# Mutating a nanobody against a CXXX repeat peptide modification system protein

The target was a CXXX repeat peptide modification system protein from Bacillota.

Target sequence, possibly a single domain: MKEVGTLTQEECSHIEELLEKKIALENLLKILSERQKIYKKVNRDYKNIVEEYEKWWRDTSEKYMWESTENSFWSIDFKSRKVYLVDE

Starting nanobody, numbered sequentially along the chain: QVQLQESGGGLVQAGGSLRLSCTTSGFTSRIKVMSWFRQAPGEEREFVGAIKASDGSTDYADSVKGRFTISRDNAKNTFYLQMNSLKTEDTAVYYCAALVLVPNLYGYRVSFFYWGQGTQVTVSS

The predicted pose of the binder on its target:
């Protein structure tokens, strides 16, 4: 794996929070029935978080222009705020 | 979501061997890379080696190449670090890490590091 960048503290905290919320809402939707009243609210909140999550990735990758290849992915380490390029 | 637990650390004499284990749980099918890092007191956490889930290929830091081997047992959701010819400079807390894929809508494939709690390895002279 190859280090390609470092996030600011604000950027890193933001994506960490978005990821935590995204996962939590995904898990909640797996156990709720579509017939339950709360399902619609949880699903709407999930869609909003997904939009913010996707916006974060779009804005950040456009800002930093990290190296990318067809058979690779980016990985974030929240402890160091480093971004890695990892070959598949 | 993904949880990691290291085991197998301890005290060993220089020239000896030790095998560390990393047991994974949670959404383990999304793990793309398992890796080992280590951290000696007062130092930054450093890369030791990694194994790809896709084809089992491995990569190692130069300082451990030829002495350390990473392997996996997918049936047990366990990854191993076999450490041979241990040196006093190998003394550290050893961490396993999983790079877990999180799908998105734009076709970018992205992952995040998930860390274990660490296991102490002490190599005496």
């Amino acid at each position: 794996m190859k280090e390609v960048g470092t996030l600011t503290q604000e950027e890193c905290s933001h994506i960490e929070e978005l990821l935590e919320k995204k996962i939590a809402l995904e898990n909640l939707l797996k156990i709720l029935s579509e017939r339950q009243k709360i399902y619609k609210k949880v699903n709407r909140d999930y869609k909003n978080i997904v939009e913010e999550y996707e916006k974060w990735w779009r804005d950040t990758s456009e800002k930093y222009m990290w190296e990318s290849t067809e058979n690779s992915f980016w990985s974030i380490d929240f402890k160091s705020r480093k971004v890695y390029l990892v070959d598949e | 979501q993904v949880q990691l637990q290291e085991s197998g650390g301890g005290l060993v004499q220089a020239g000896g061997s030790l095998r560390l284990s990393c047991t994974t749980s949670g959404f383990t099918s999304r793990i793309k890379v398992m890796s080992w890092f280590r951290q000696a007191p007062g130092e930054e956490r450093e890369f030791v080696g990694a194994i790809k889930a896709s084809d089992g290929s491995t990569d190692y830091a130069d300082s451990v190449k030829g002495r350390f081997t990473i392997s996996r047992d997918n049936a047990k959701n366990t990854f191993y670090l076999q450490m041979n010819s241990l040196k006093t400079e190998d003394t550290a807390v050893y961490y396993c890490a999983a790079l877990v894929l999180v799908p998105n809508l734009y076709g970018y494939r992205v992952s995040f590091f998930y860390w274990g709690q660490g296991t102490q390895v002490t190599v005496s002279s």

Nothing here was measured: every structure and outcome was a computed prediction.

## 1. F27->T/S111->Y

The nanobody's F27, in CDR1, only grazed target N27 and K30. Its S111, in CDR3, lay against target F73, hydrogen-bonded to S75 and paired its backbone with W74 and I76.

This design ranked far worse than the starting incumbent, and no reliable binding pose emerged. A residue held so close to a target strand probably had little room for a tyrosine ring, though F27->T may have contributed.

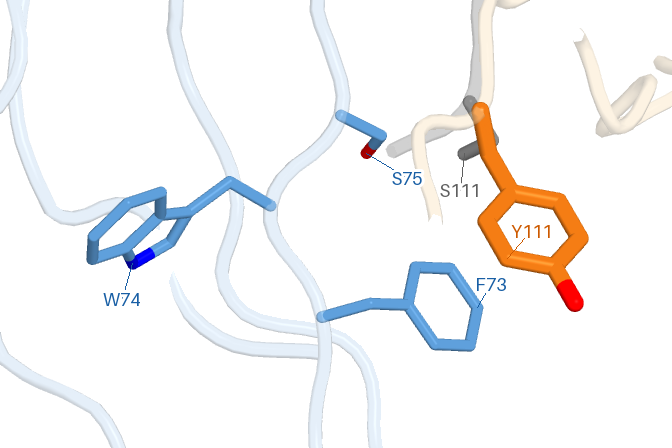
S111->Y beside target F73, W74 and S75, with the old side chain gray, the new one orange and target residues blue. Dashes in these pictures mark polar contacts in a single prediction; a bond that most other predictions lack is treated as absent in the text.

## 2. V110->I/S111->G

Both mutations fell in CDR3, where V110 rested on target W57 and S111 ran alongside the target strand from F73 to I76.

The calculation strongly disfavored the pair and could not place the nanobody with confidence. Glycine removed a hydroxyl and may have loosened the paired backbone, while isoleucine added bulk next to W57. Either could have been responsible.

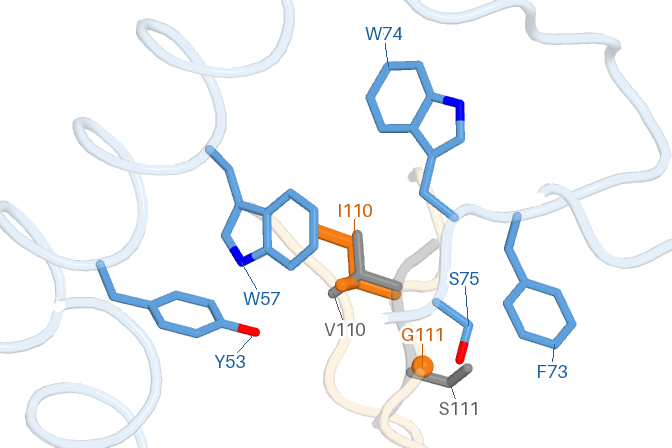
V110->I/S111->G with target Y53, W57, F73, W74 and S75.

## 3. L105->W

L105 in CDR3 leaned on target E54 and hydrogen-bonded to it through the binder's backbone.

With tryptophan there, the nanobody was expected to be a weaker binder than the incumbent. Its pose became uncertain, perhaps because the bulky indole could not sit against the target helix while the backbone stayed within reach of E54.

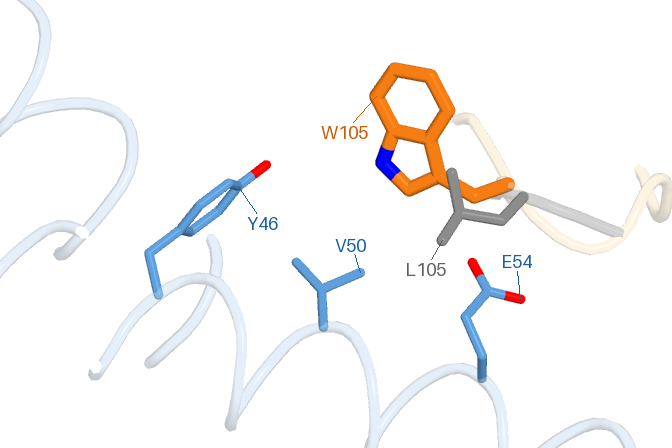
L105->W near target Y46, V50 and E54.

## 4. K52->R/Y114->I

K52 in CDR2 hydrogen-bonded to the backbone of target D87 and lay against E88. Y114 in CDR3 brushed target L19 and I23.

The design was inferior by the score, so the starting sequence stayed in place. Arginine reproduced the lysine's contacts, and isoleucine made no lasting ones. Such a small difference at the interface did not clearly explain the result.

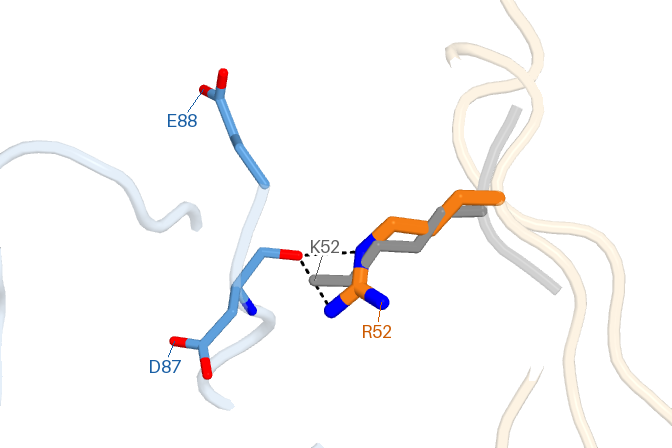
K52->R next to target D87 and E88.

## 5. A50->L/N104->S

A50 in CDR2 had no persistent contact with the target, while N104 in CDR3 sat against target E54.

This combination ranked far better and became the incumbent. S104 hydrogen-bonded to E54, and L50 just reached target M1. Elsewhere, binder F47 met M1 and binder L99 met target F73. Binder Y108 shifted from target W74 to W57, and binder Y106 lost its hydrogen bond to target R58.

A short hydroxyl side chain plausibly suited the E54 carboxylate, and leucine may have extended the nonpolar surface near M1. Neither mutation was tested alone, so the credit could not be divided.

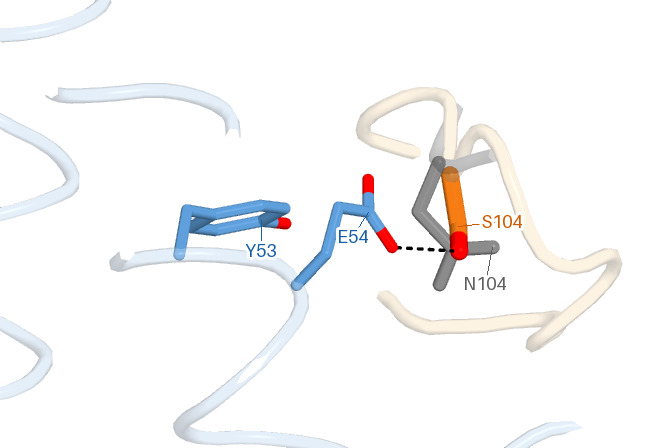
N104->S with target Y53 and E54.

## 6. K52->G/R109->Y

In the new incumbent, K52 touched target E88. R109 in CDR3 formed a salt bridge with that glutamate, rested on target F73 and paired its backbone with W74.

The mutations were predicted to be severely damaging, leaving no trustworthy pose. Removing both positive charges beside the target's acidic end was a likely cause, although glycine's flexibility or tyrosine's shape could also have mattered.

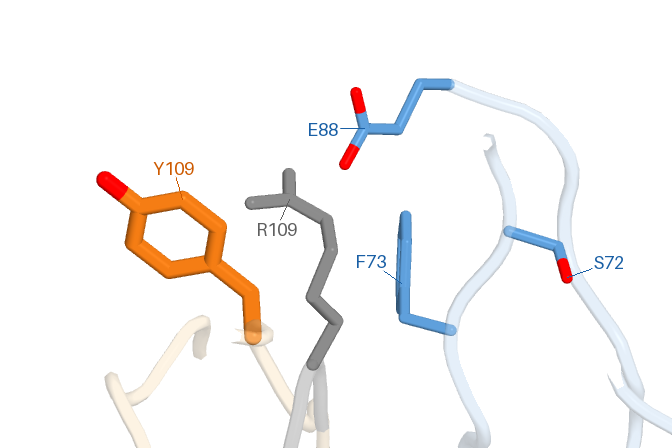
R109->Y beside target S72, F73 and E88.

## 7. K52->A/V110->L

Before these mutations, binder K52 lay against target E88 and binder V110 against target W57.

By the score, the result was far inferior to the incumbent, and no dependable complex was modelled. Alanine presumably could not reach E88, and leucine may have fitted less well than the compact, beta-branched valine. Their effects could not be separated.

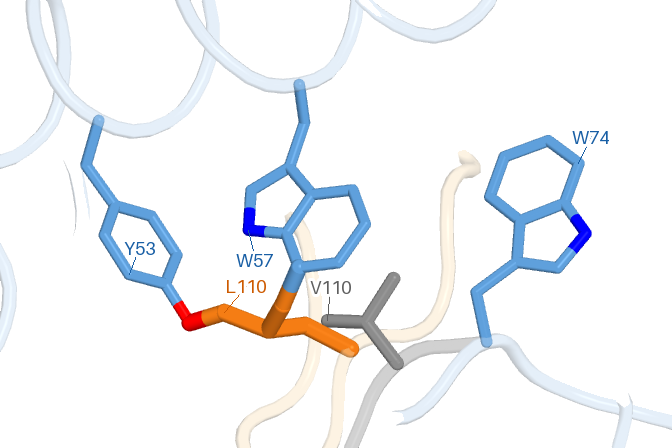
V110->L among target Y53, W57 and W74.

## 8. L99->M/F112->L

Within CDR3, L99 contacted target F73, S75 and V86. Binder F112 occupied a hydrophobic pocket lined by target I15, L19, Y53, W57, I76 and F78.

A much weaker binder was predicted. L112 kept only L19 and F78, M99 exchanged S75 for target M1, and binder V102 lost touch with L19. Leucine appeared too small to fill the pocket as the aromatic ring had, though methionine may have added to the cost.

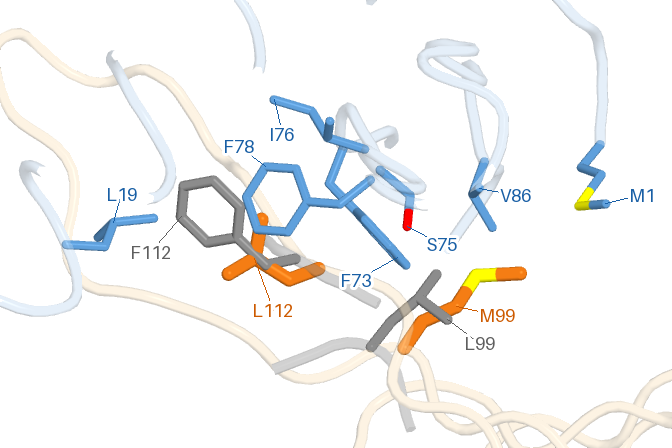
L99->M/F112->L with target M1, L19, F73, S75, I76, F78 and V86.

## 9. M34->I/Y106->A

M34 in CDR1 made no sustained target contact, and Y106 in CDR3 rested against target E54.

The calculation favored this design, and both mutations were carried forward. I34 likewise stayed off the target. The backbone of A106 hydrogen-bonded to E54, and that of binder V102 to target Y53. Removing the ring may have let the loop settle closer to the helix, but an effect of I34 within the nanobody remained possible.

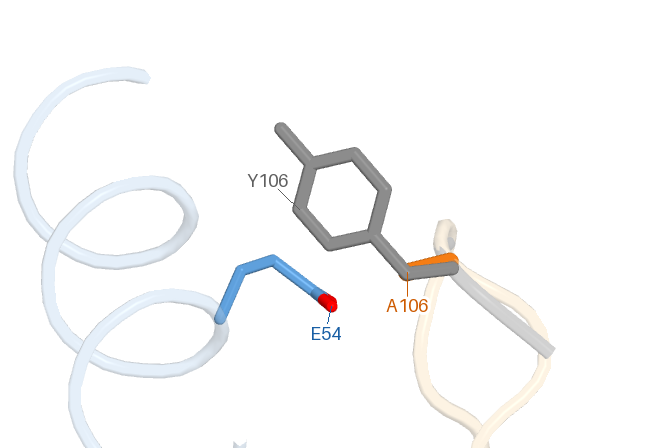
Y106->A next to target E54.

## 10. L50->R/P103->L

Both binder residues had only glancing contacts: L50 with target M1, and P103, in CDR3, with target K22 and Y53.

The pair ranked far worse than the incumbent and gave no convincing pose. Those light contacts explained little. Proline may have been holding the loop's shape, or arginine may have brought a charge into the nonpolar patch around M1.

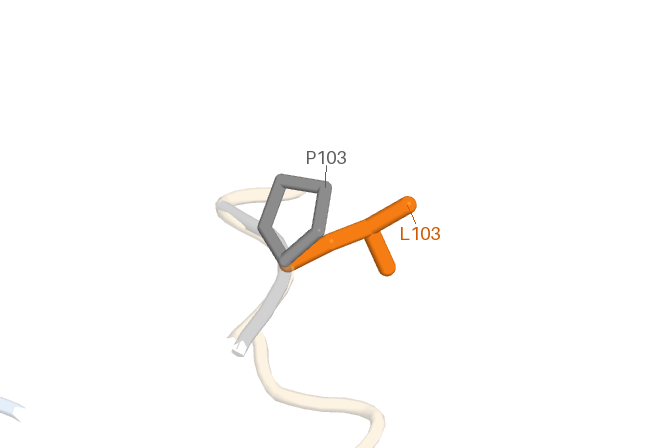
P103->L, with no target residue close enough to be drawn.

## 11. L99->F

This mutation replaced the CDR3 leucine that lay against target F73, S75 and V86.

It was heavily disfavored by the calculation. Phenylalanine retained F73 and V86 but lost S75, as methionine had. Binder K32 lost its contact with F73 and its salt bridge to target E88, and the bridge from binder E44 to target K82 also broke.

Binder F27 and R30 now reached target I23, and R30 bridged to target E26, without making up the loss. Such widespread changes suggested that the ring had tilted the nanobody away from the fit that leucine allowed.

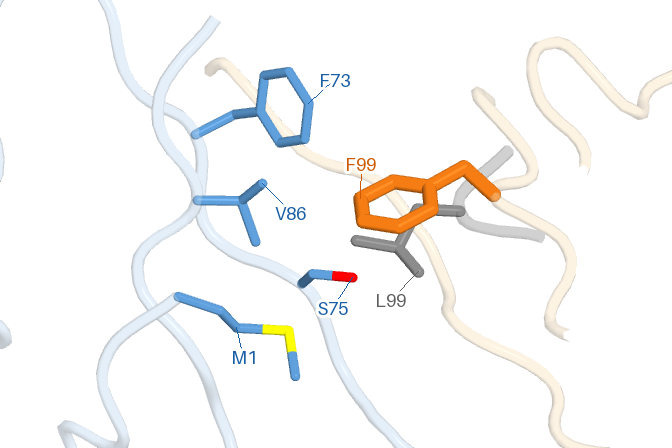
L99->F among target M1, F73, S75 and V86.

## 12. K52->Y/L105->K

Binder K52 touched target E88. Binder L105 lay on target V50 and E54, with its backbone hydrogen-bonded to the latter.

This design was expected to be a far weaker binder. Y52 contacted target D87 and E88 and hydrogen-bonded to the D87 backbone. K105 kept V50 and the backbone bond, but no longer lay against E54 and formed no salt bridge with it. The loss of leucine's fit, or of the charge at binder position 52, may have outweighed the added contacts.

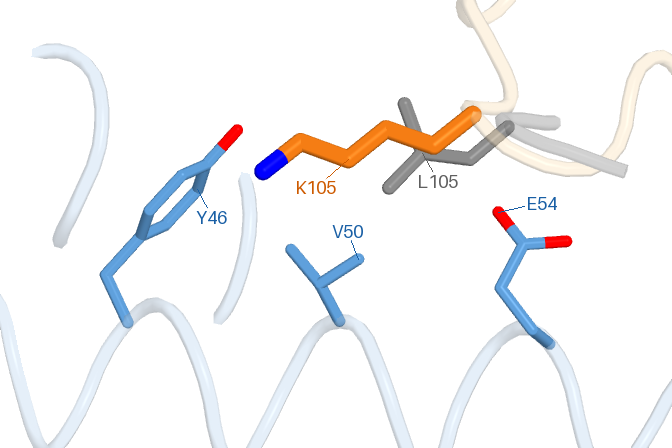
L105->K near target Y46, V50 and E54.

## 13. V110->D

Aspartate replaced the CDR3 valine that sat against target W57.

The change was predicted to be highly damaging, and the nanobody no longer had a well-defined pose. Burying a carboxylate beside an aromatic surface probably cost hydration with little in return. As a lone mutation, it showed that this position mattered in its own right.

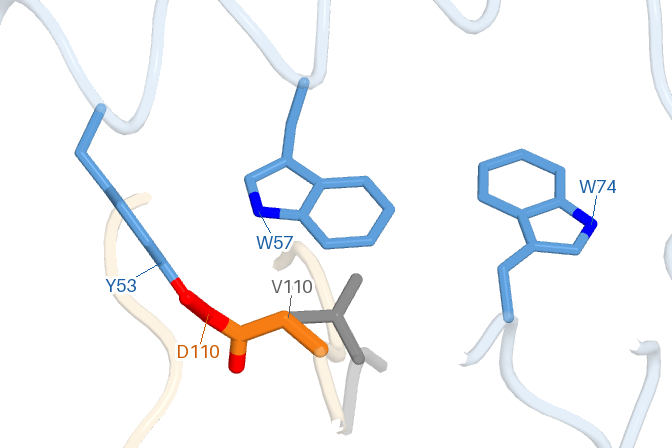
V110->D with target Y53, W57 and W74.

## 14. Y108->G

In the incumbent, Y108 of CDR3 lay across target W57 and R58.

Glycine was superior by the score and was kept. G108 had no stable target contact itself, but binder S104 now touched W57, and binder A106 touched W57 and R58. In exchange, binder L105 left target V50, and binder R109 lost target F73 and its backbone pairing with W74. Less bulk, or glycine's backbone freedom, probably let the neighboring small residues close onto the helix.

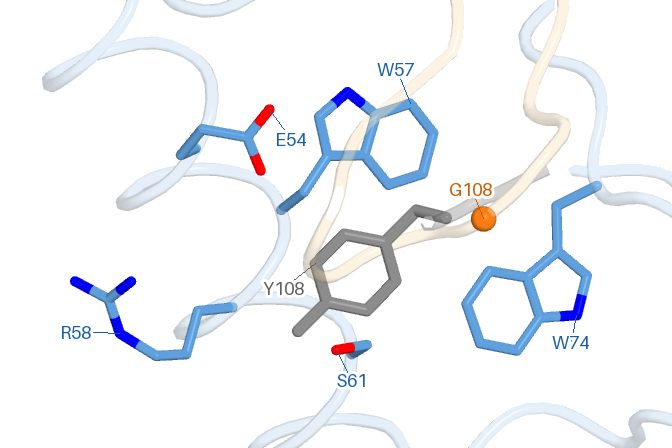
Y108->G with target E54, W57, R58, S61 and W74.

## 15. S35->F

S35, at the end of CDR1, made only marginal contact with target M1.

Against the updated incumbent, this design ranked much worse. F35 found no steady partner on the target, and framework residues F37, E44 and R45 lost their respective packing or salt-bridge contacts with target M1, K82 and K79. Meanwhile, binder F27 met target L19 and I23, and binder Y114 met target F78. The large ring may have crowded its own neighbors and shifted the framework off the target.

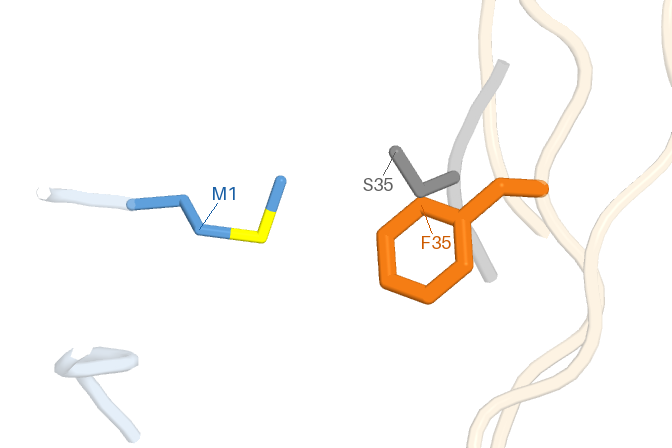
S35->F near target M1.

## 16. V110->W/F113->I

Binder V110 now touched target W57 and W74. F113, also in CDR3, contacted target M1, S75, I76, D77 and Y84 and paired its backbone with I76.

The calculation disfavored the design by a wide margin. W110 additionally reached target W66, while I113 kept the backbone pairing but lost M1. Binder V102 lost target L19, and the backbone bonds from binder V102 and A106 to target Y53 and E54 disappeared. Binder V33, L99 and V102 gained packing against target F73, M1 and Y53, respectively. Tryptophan may have pried the loop from the helix, though the smaller side chain at 113 could have shared the blame.

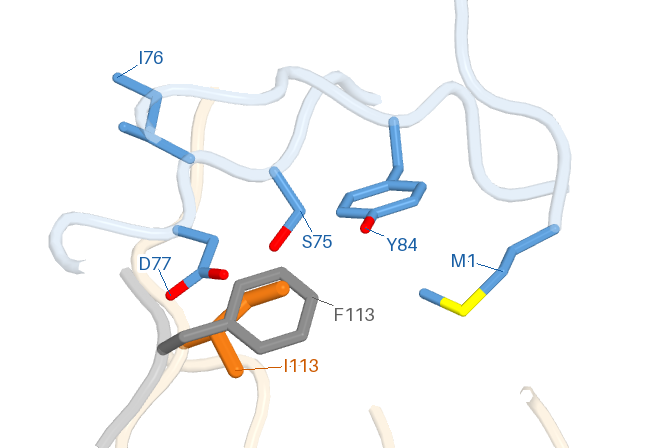
F113->I beside target M1, S75, I76, D77 and Y84.

## The best design and what the predictions favored

The best design came from design 14 and carried M34->I/A50->L/N104->S/Y106->A/Y108->G. It ranked far better than the start, with a confidently predicted interface.

Final sequence: QVQLQESGGGLVQAGGSLRLSCTTSGFTSRIKVISWFRQAPGEEREFVGLIKASDGSTDYADSVKGRFTISRDNAKNTFYLQMNSLKTEDTAVYYCAALVLVPSLAGGRVSFFYWGQGTQVTVSS

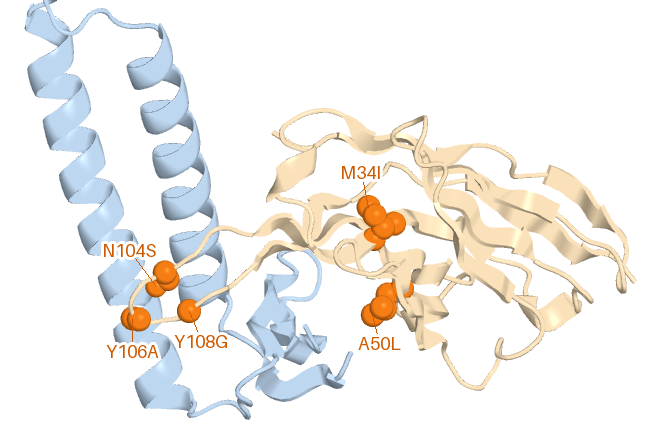
The whole final complex, with the target pale blue, the binder pale orange and side chains that differ from the start as orange spheres.

The predictions favored a CDR3 that paired with the target strand from W74 to I76. That segment had a compact nonpolar V110 against target W57 and W74, a small S111 bonding to target S75, and aromatic rings at 112 and 113. Binder F112 filled the hydrophobic pocket, while F113 spanned the strand toward target M1 and Y84. Leucine fared best among the residues tried at binder positions 99 and 105.

Against the target helix from Y53 to R58, the favored designs had small residues at binder positions 104, 106 and 108, with side-chain and backbone hydrogen bonds to target E54. Around the edge, they kept positive K32, K52 and R109 near target E88. The framework also took part, with F37 and F47 on target M1, E44 bridging to target K82, and W115 on target D77 and K79.

The predictions argued most directly against large aromatics at binder positions 35, 99 and 105, and against a negative charge at 110. Designs that replaced binder K52, P103, R109, S111, F112 or F113 were also disfavored, although each carried a second mutation that could have contributed.